Editing a nanobody against a Vibrionaceae GNAT family acetyltransferase

One loop leucine stands out in the binding site on this GNAT family acetyltransferase from Vibrionaceae: the starting nanobody surrounds it with both framework and CDR3 side chains. A second leucine lies beside it, while the middle of CDR3 reaches across to nearby target strands and helices.

Target sequence: MPIQPIVETTWLEILSLQEKAYLLVEPESLDVLRDKWLRSPSSCFIYRDGEQLMGYLLAHAWNKDRPPKLFQKLPEATNGNIMFLHDLAVADAALGKGIGSKLINHLVKVSALSGYKKIRLVAVQNSRLFWQKHGFTPVDISVCESYGSDARLMQREILV

Starting nanobody (VHH, 118 residues): EVQLVESGGGLVQPGGSLTLSCAASGSSLVNYDIAWYRQAPGKKRELVAGITGGGRLKYMDSVKGRFTISRDNAKNSVYLQMNSLRAEDTAVYYCAAQISGLPKAAYWGQGTLVTVSS

In silico complex, binder last:
């Protein structure tokens, strides 16, 4: 089973992958990322090939039209019918192997089984075409400045 | 998909200059974030200079005024001009490239050695 849940010891590998996958962008602190995982552990997972971590995805329940603020923990009440995809990163060794797409497809499956109605994310710059390929379309709702000036909210309906 | 090859490293005296090149193949670097990192023996890899897809420049404090990052889209290449080199600039220099947004993934070159010594 290449897709696996996150456990406490997984975070050392996630931080190591993140260090190489984030160019020119400051990552959120471990405490902020772990808060999302602790609130929604079934929607946070990794892709492992043998012993090697190849990618990770962090997503959580959400209940508001506006996306969550970056660089802070989630508010107390987040239950709702939106699955918010917060972070998705893949290792250099995973490039060209479709691992990002496999993680996204797993999130869609988990979200459908758990009764979510839509998946939302904030896309920046040239990633819009990638997300459109995965069935996401733009949403005309403003996003916080912490996401950047060219950020756009996108969503995919979950069909049963 | 994108392959990056660094060149231009070598031995240089303190106060000297070198130009590092990073040639890309497989895809155009237009709209990529591009960065030069370096790693000295026994130390962690550190950001030296970067240029975003939108053209914004970033430099670590110790190289400001001495190093210049640039790109040439027609040659699909990125450059690091290093002037006024110091012994502490000795390291393996890596080129890295990333399209902004999700999924987060970066392409890395294999590195080129710069030695600053008398």
């Amino acid at each position: 089973m290449p897709i696996q849940p996150i456990v406490e010891t997984t975070w050392l590998e996630i931080l190591s992958l993140q260090e190489k996958a984030y160019l020119l962008v400051e990552p959120e602190s471990l405490d902020v990322l772990r808060d999302k995982w602790l609130r929604s552990p079934s929607s946070c997972f990794i892709y492992r090939d043998g012993e090697q971590l190849m990618g990770y995805l962090l997503a959580h329940a959400w209940n508001k039209d506006r996306p969550p603020k970056l660089f802070q923990k989630l508010p107390e009440a987040t239950n709702g019918n939106i699955m918010f995809l917060h972070d998705l990163a893949v290792a250099d060794a995973a490039l060209g192997k479709g691992i990002g797409s496999k993680l996204i497809n797993h999130l869609v499956k988990v979200s459908a089984l758990s009764g979510y109605k839509k998946i939302r994310l904030v896309a920046v710059q040239n990633s819009r075409l990638f997300w459109q390929k995965h069935g996401f379309t733009p949403v005309d709702i403003s996003v916080c400045e912490s996401y950047g000036s060219d950020a756009r909210l996108m969503q995919r309906e979950i069909l049963v | 998909e994108v392959q990056l090859v660094e060149s231009g490293g070598g031995l240089v005296q303190p106060g000297g200059s070198l130009t590092l090149s990073c040639a890309a193949s497989g895809s155009s670097l237009v709209n990529y974030d591009i960065a030069w990192y370096r790693q000295a023996p026994g130390k962690k890899r550190e950001l030296v200079a970067g240029i975003t897809g939108g053209g914004r420049l970033k430099y670590m404090d110790s190289v400001k005024g001495r190093f210049t990052i640039s790109r040439d889209n027609a040659k699909n290449s990125v450059y690091l001009q290093m002037n006024s080199l110091r012994a502490e600039d000795t390291a393996v220099y890596y080129c890295a490239a990333q399209i902004s947004g999700l999924p987060k993934a970066a392409y890395w070159g294999q590195g080129t050695l710069v030695t600053v010594s008398s």

Every structure and every verdict on binding here is a computed prediction, not a measurement. Numbering runs sequentially along each chain and follows no antibody scheme. Each trial edits the parent, meaning the best nanobody so far, and is compared with it.

1. Problem: What does G50N do in CDR2? Solution: It brings a large predicted loss. The parent's Gly50 only grazes target Leu24, and the asparagine variant has no reliable pose. There may be little room for a polar side chain beside that leucine, or the binder may need glycine's backbone freedom.

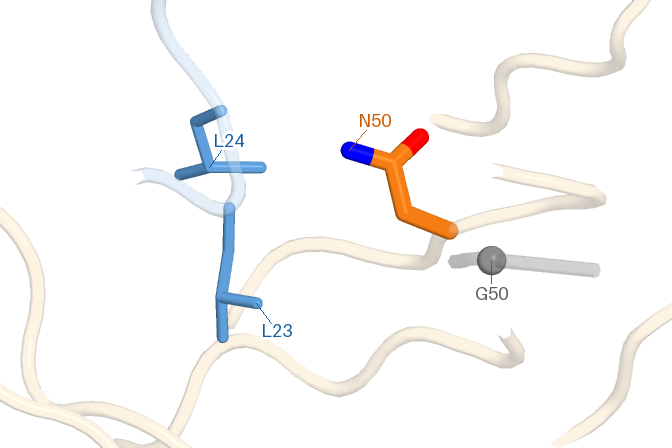
G50N near target Leu23 and Leu24, with the old side chain in gray, the new one in orange and target residues in blue. Here and below, any dashes link polar atoms that lie close in one sampled model; the text goes by what most predictions agree on, which may be fewer bonds.

2. Problem: How do G50S, G101A and P103G fare together? Solution: Predicted affinity is much lower. The parent's two glycines lightly touch target Leu24 and Val124, respectively, while its Pro103 rests against target Leu88 and Phe130. Removing the proline ring could cost both packing and loop rigidity, though no edit is tested alone.

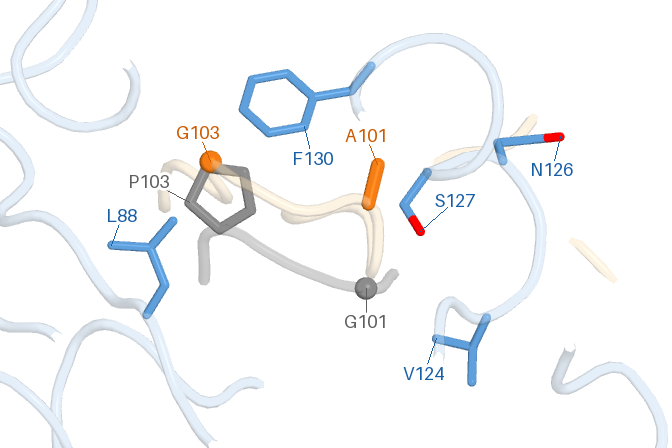
P103G and G101A, overlaid on the parent's pose, near target Leu88, Val124 and Phe130.

3. Problem: What follows from K104S and Y107E in CDR3? Solution: The pair is predicted to be damaging. Binder Lys104 lies against target Tyr22 and Ala89 and forms backbone hydrogen bonds with Leu88 and Val90 in a target strand. Binder Tyr107 covers target Leu95. A short serine and a charged glutamate probably offer these neighbours less nonpolar surface.

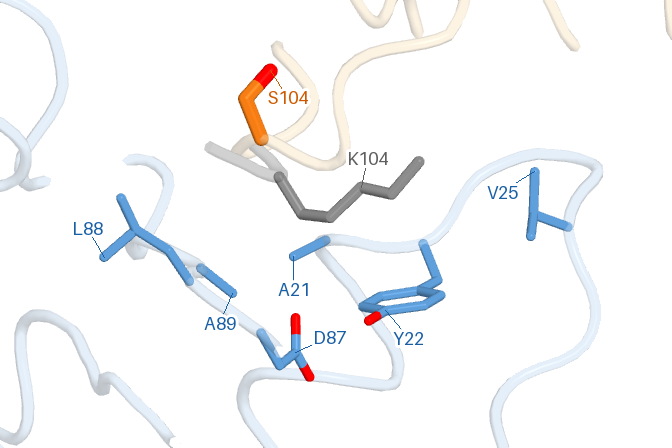
K104S, overlaid on the parent's pose, beside target Tyr22, Leu88 and Ala89.

4. Problem: What happens with A35V, P103Y and A106L? Solution: The result is a large predicted loss. In the parent, Ala35 meets target Leu24, Ala106 meets target Leu23, the surrounded leucine, and Pro103 meets target Leu88 and Phe130. All three edits add bulk, so crowding is plausible, but without a dependable pose it cannot be located.

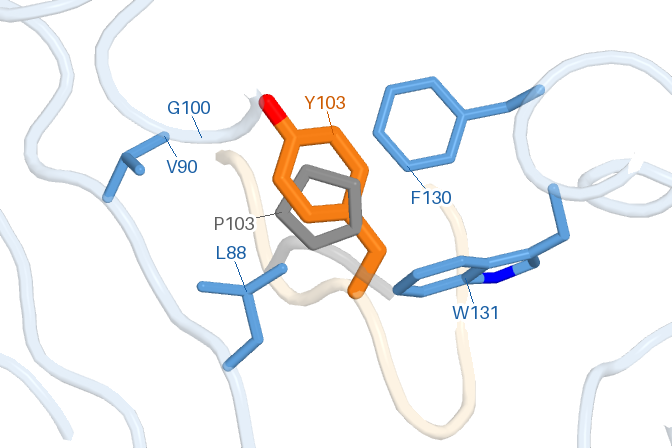
P103Y among target Leu88, Val90, Gly100, Phe130 and Trp131.

5. Problem: How does K104V compare with the parent? Solution: It is predicted to be tolerated, with essentially no change, and is not carried forward. The pose shifts, and Val104 contacts target Val90 and Asp92 in place of lysine's packing and backbone bonds. Among other rearrangements, binder Tyr37 gains a hydrogen bond to the backbone of target Leu23 while binder Gln98 loses one. These exchanges appear to balance.

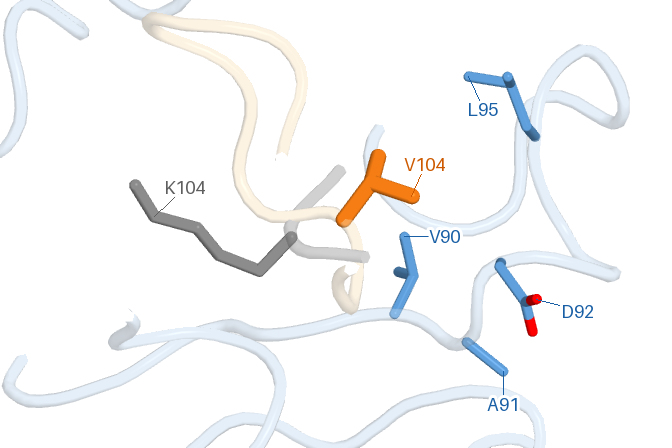
K104V near target Val90, Asp92 and Leu95, with the parent overlaid on the new pose.

6. Problem: What is the effect of S100K with K104P? Solution: Predicted affinity is lower. Binder Ser100 only brushes target Val124, whereas binder Lys104 pairs its backbone with the target strand. Proline has no amide hydrogen to donate and could disturb that pairing, although the variant's placement is uncertain.

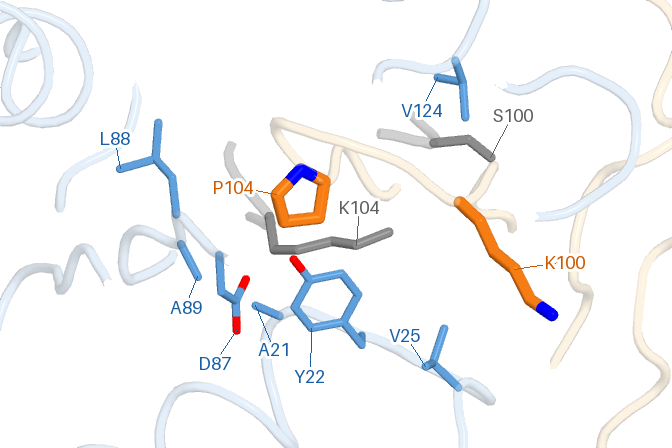
K104P and S100K with target Tyr22, Leu88, Ala89 and Val124.

7. Problem: And if K104P comes with S100G? Solution: This too gives a predicted loss. The residue beside target Val124 is now tiny instead of long and charged, yet the outcome is similar. That points toward the shared proline at the target strand, without proving it responsible.

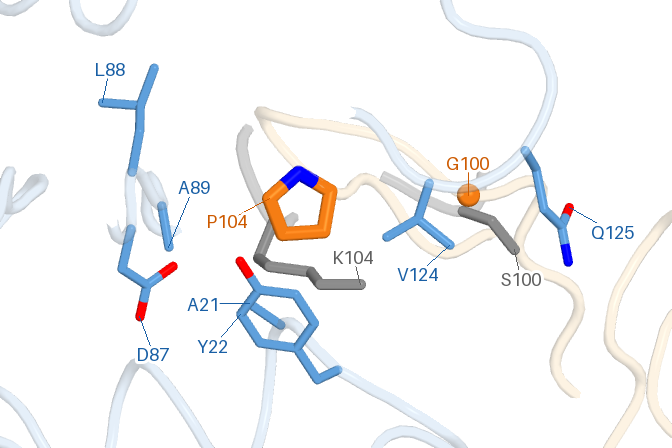
K104P and S100G with target Tyr22, Leu88, Val124 and Gln125.

8. Problem: What does P103F do on its own? Solution: It yields a predicted gain and becomes the parent. Phe103 keeps proline's contacts with target Leu88 and Phe130 and also reaches target Val90 and Gly100, suggesting that the aromatic ring fills a hydrophobic recess more fully. Binder Leu102 adds contacts with target His86 and Leu121 but loses its backbone hydrogen bond to Trp131. Binder Tyr37 gains a bond to target Leu23's backbone, while binder Ala35 no longer packs against target Leu24.

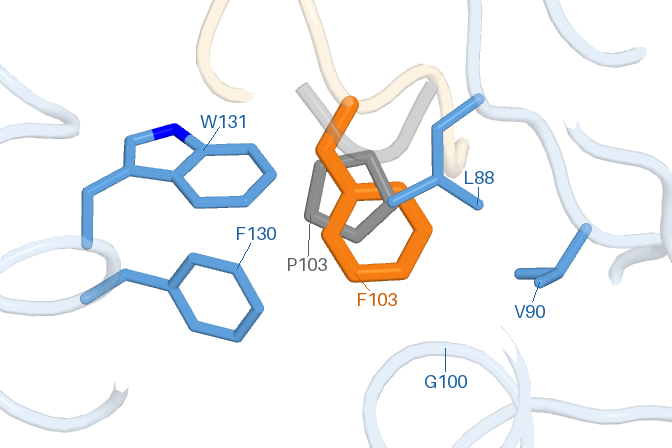
P103F among target Leu88, Val90, Gly100, Phe130 and Trp131.

9. Problem: How does A96L fare at the base of CDR3? Solution: It is predicted to be severely damaging. Ala96 already sits against target Leu23, as do binder Tyr37, Gln98, Ala106 and Trp108. The variant cannot be placed with confidence, and leucine is probably too large for this enclosed spot.

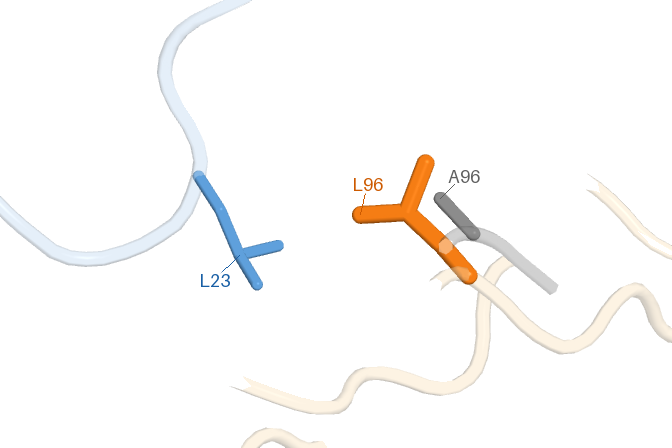
A96L beside target Leu23.

10. Problem: What comes of L102F with F103I? Solution: Predicted affinity is far lower. The parent's Leu102 nestles among target Leu85, His86, Asp87, Leu121 and Trp131, next to the recess holding binder Phe103. Both replacements are hydrophobic, so shape seems to matter at one or both positions.

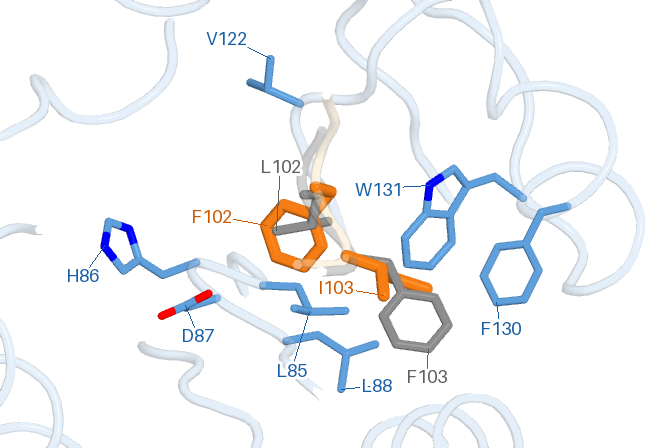
L102F and F103I with target Leu85, His86, Leu88, Phe130 and Trp131.

11. Problem: What do I99N, K104W and Y107D do together? Solution: They produce a large predicted loss. In the parent, Ile99 leans on target Asn126, Lys104 on target Ala21, Tyr22 and Ala89, and Tyr107 on target Leu95. The polar replacements may sacrifice packing, and tryptophan may not fit where the flexible lysine lies.

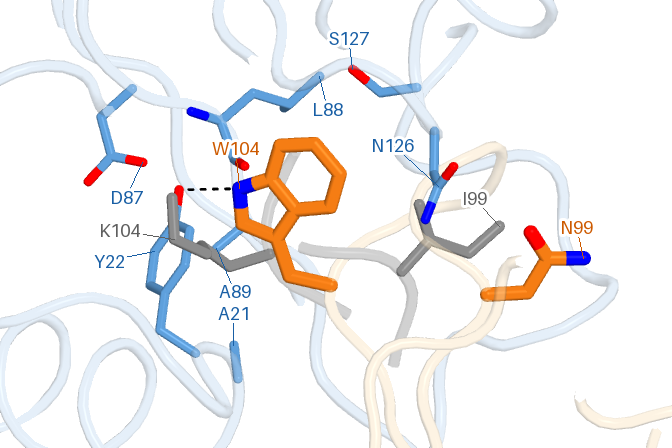
K104W and I99N near target Ala21, Tyr22, Ala89 and Asn126.

12. Problem: What if K104W is paired with T52I? Solution: Again predicted affinity is much lower. Binder Thr52, in CDR2, has only marginal contact with target Leu24. Tryptophan is common to this trial and the previous one, making its bulk beside the target strand a reasonable but unconfirmed suspect.

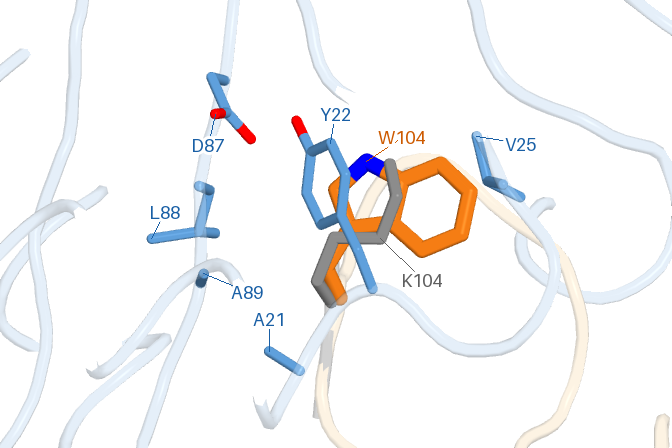
K104W beside target Ala21, Tyr22, Asp87 and Ala89.

13. Problem: How does the parent respond to T52V, I99T and K104D? Solution: The set is predicted to be strongly damaging. Aspartate would replace lysine's long reach toward target Tyr22 with a short acid, perhaps repelled by target Asp87. Threonine may also cover target Asn126 less well. The contributions, including that of T52V near target Leu24, cannot be separated.

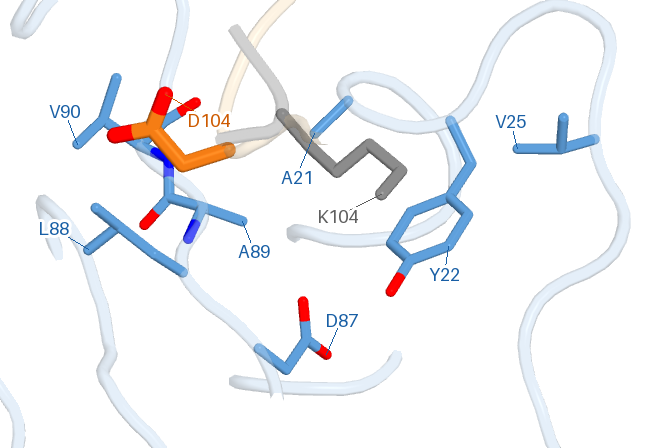
K104D, overlaid on the parent's pose, near target Tyr22, Asp87 and Val90.

14. Problem: What is the outcome of I51Q with A105M? Solution: Predicted affinity is higher, and both edits are carried forward. Binder Ala105 only skims target Ala21, Val90 and Leu95, whereas methionine settles against Leu95. Binder position 51 hardly touches target Leu24 before or after. The new hydrophobic contact may help, but neither edit can be credited alone.

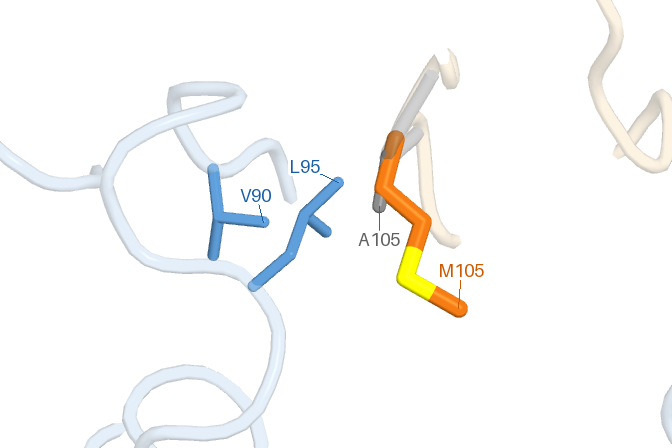
A105M beside target Val90 and Leu95.

15. Problem: What happens with I34L, F103P and K104P? Solution: A large predicted loss follows. Binder Ile34 scarcely meets target Leu24, but the other edits fall within the interface. They remove the aromatic ring favored in trial 8 and put consecutive prolines where CDR3 pairs with the target strand, which could distort the loop.

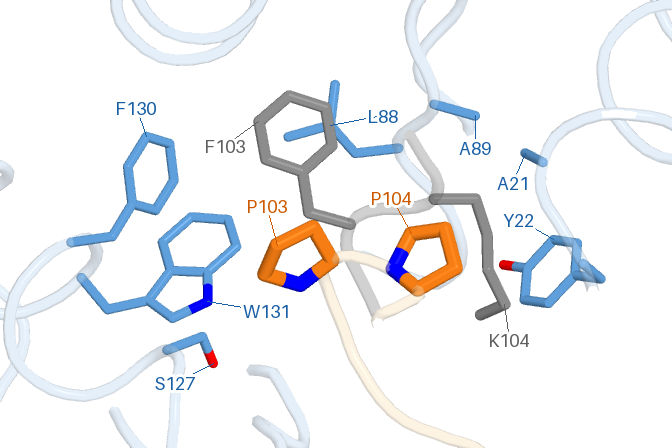
K104P and F103P with target Tyr22, Leu88, Ala89 and Phe130.

16. Problem: How do G101V and L102R fare? Solution: Predicted affinity is far lower, and no trustworthy pose emerges. Arginine would bring a charge to leucine's place among target Leu85, Leu121 and Trp131, a likely mismatch. Valine could also restrict the loop where glycine passes close to target Val124.

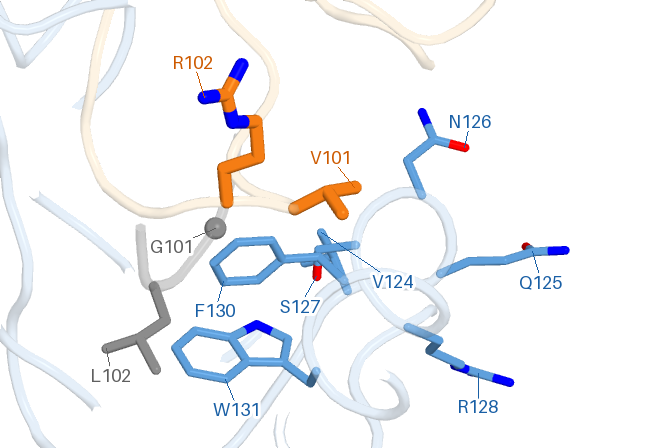
L102R and G101V, overlaid on the parent's pose, near target Val124, Arg128 and Trp131.

17. Problem: What does F103Q do on its own? Solution: It causes a large predicted loss. In this parent, Phe103 contacts target Leu88, Ala89, Val90, Gly100 and Phe130. Glutamine's polar amide presumably finds few partners in that nonpolar lining and cannot replace the ring's broad surface.

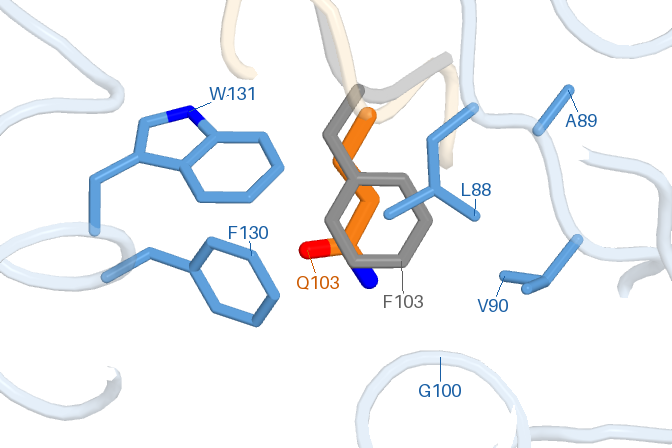
F103Q among target Leu88, Ala89, Val90, Gly100 and Phe130.

18. Problem: What follows from T52E, A96P and M105A? Solution: The combination is predicted to be advantageous and becomes the parent. Pro96 keeps alanine's contact with target Leu23, Glu52 stays at the fringe of target Leu24, and binder Arg45 now rests against target Lys20. Returning to Ala105 gives up methionine's packing with target Leu95. Proline may steady the base of CDR3, but the contacts do not clearly explain the gain.

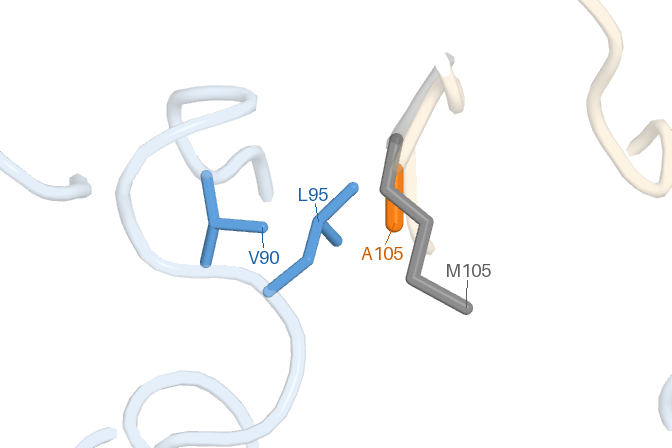
M105A beside target Val90 and Leu95.

The design from trial 18 is the best overall. It carries I51Q, T52E, A96P and P103F, its interface is confidently modelled, and its predicted affinity is much higher than that of the start.

Final sequence: EVQLVESGGGLVQPGGSLTLSCAASGSSLVNYDIAWYRQAPGKKRELVAGQEGGGRLKYMDSVKGRFTISRDNAKNSVYLQMNSLRAEDTAVYYCPAQISGLFKAAYWGQGTLVTVSS

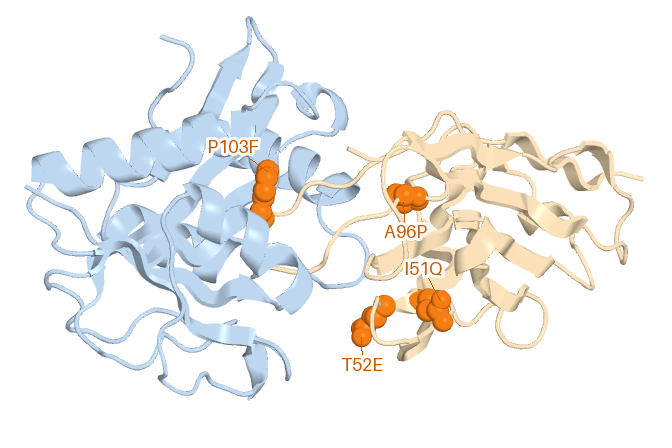
The whole final complex, with the target in pale blue, the binder in pale orange and side chains that differ from the start as orange spheres.

What does this target want from a binder? The predictions favor well-fitted hydrophobic side chains in the middle of CDR3. Phenylalanine at binder position 103, facing target Leu88, Val90, Gly100 and Phe130, has the clearest support. Beside it they favor leucine at 102, against target Leu85, Leu121 and Trp131. At 104, lysine allows backbone pairing with the target strand, although valine is tolerated in a shifted pose.

The other anchor is the target's leucine pair. Binder Tyr37, Gln98, Ala106, Trp108 and a compact residue at 96, alanine or proline, enclose target Leu23, while binder Asp33, Leu47 and Lys58 engage target Leu24. Binder Tyr37, Lys58 and Gln98 also supply hydrogen bonds to that loop's backbone. At the edges, the favored designs keep Ile99 against target Asn126 and Tyr107 against target Leu95.

The predictions argue most directly against asparagine at binder position 50, leucine at 96 and glutamine at 103. With less certainty, because these edits come only in combinations, they also disfavor arginine or phenylalanine at 102, proline, tryptophan or short polar residues at 104, and acidic residues at 107.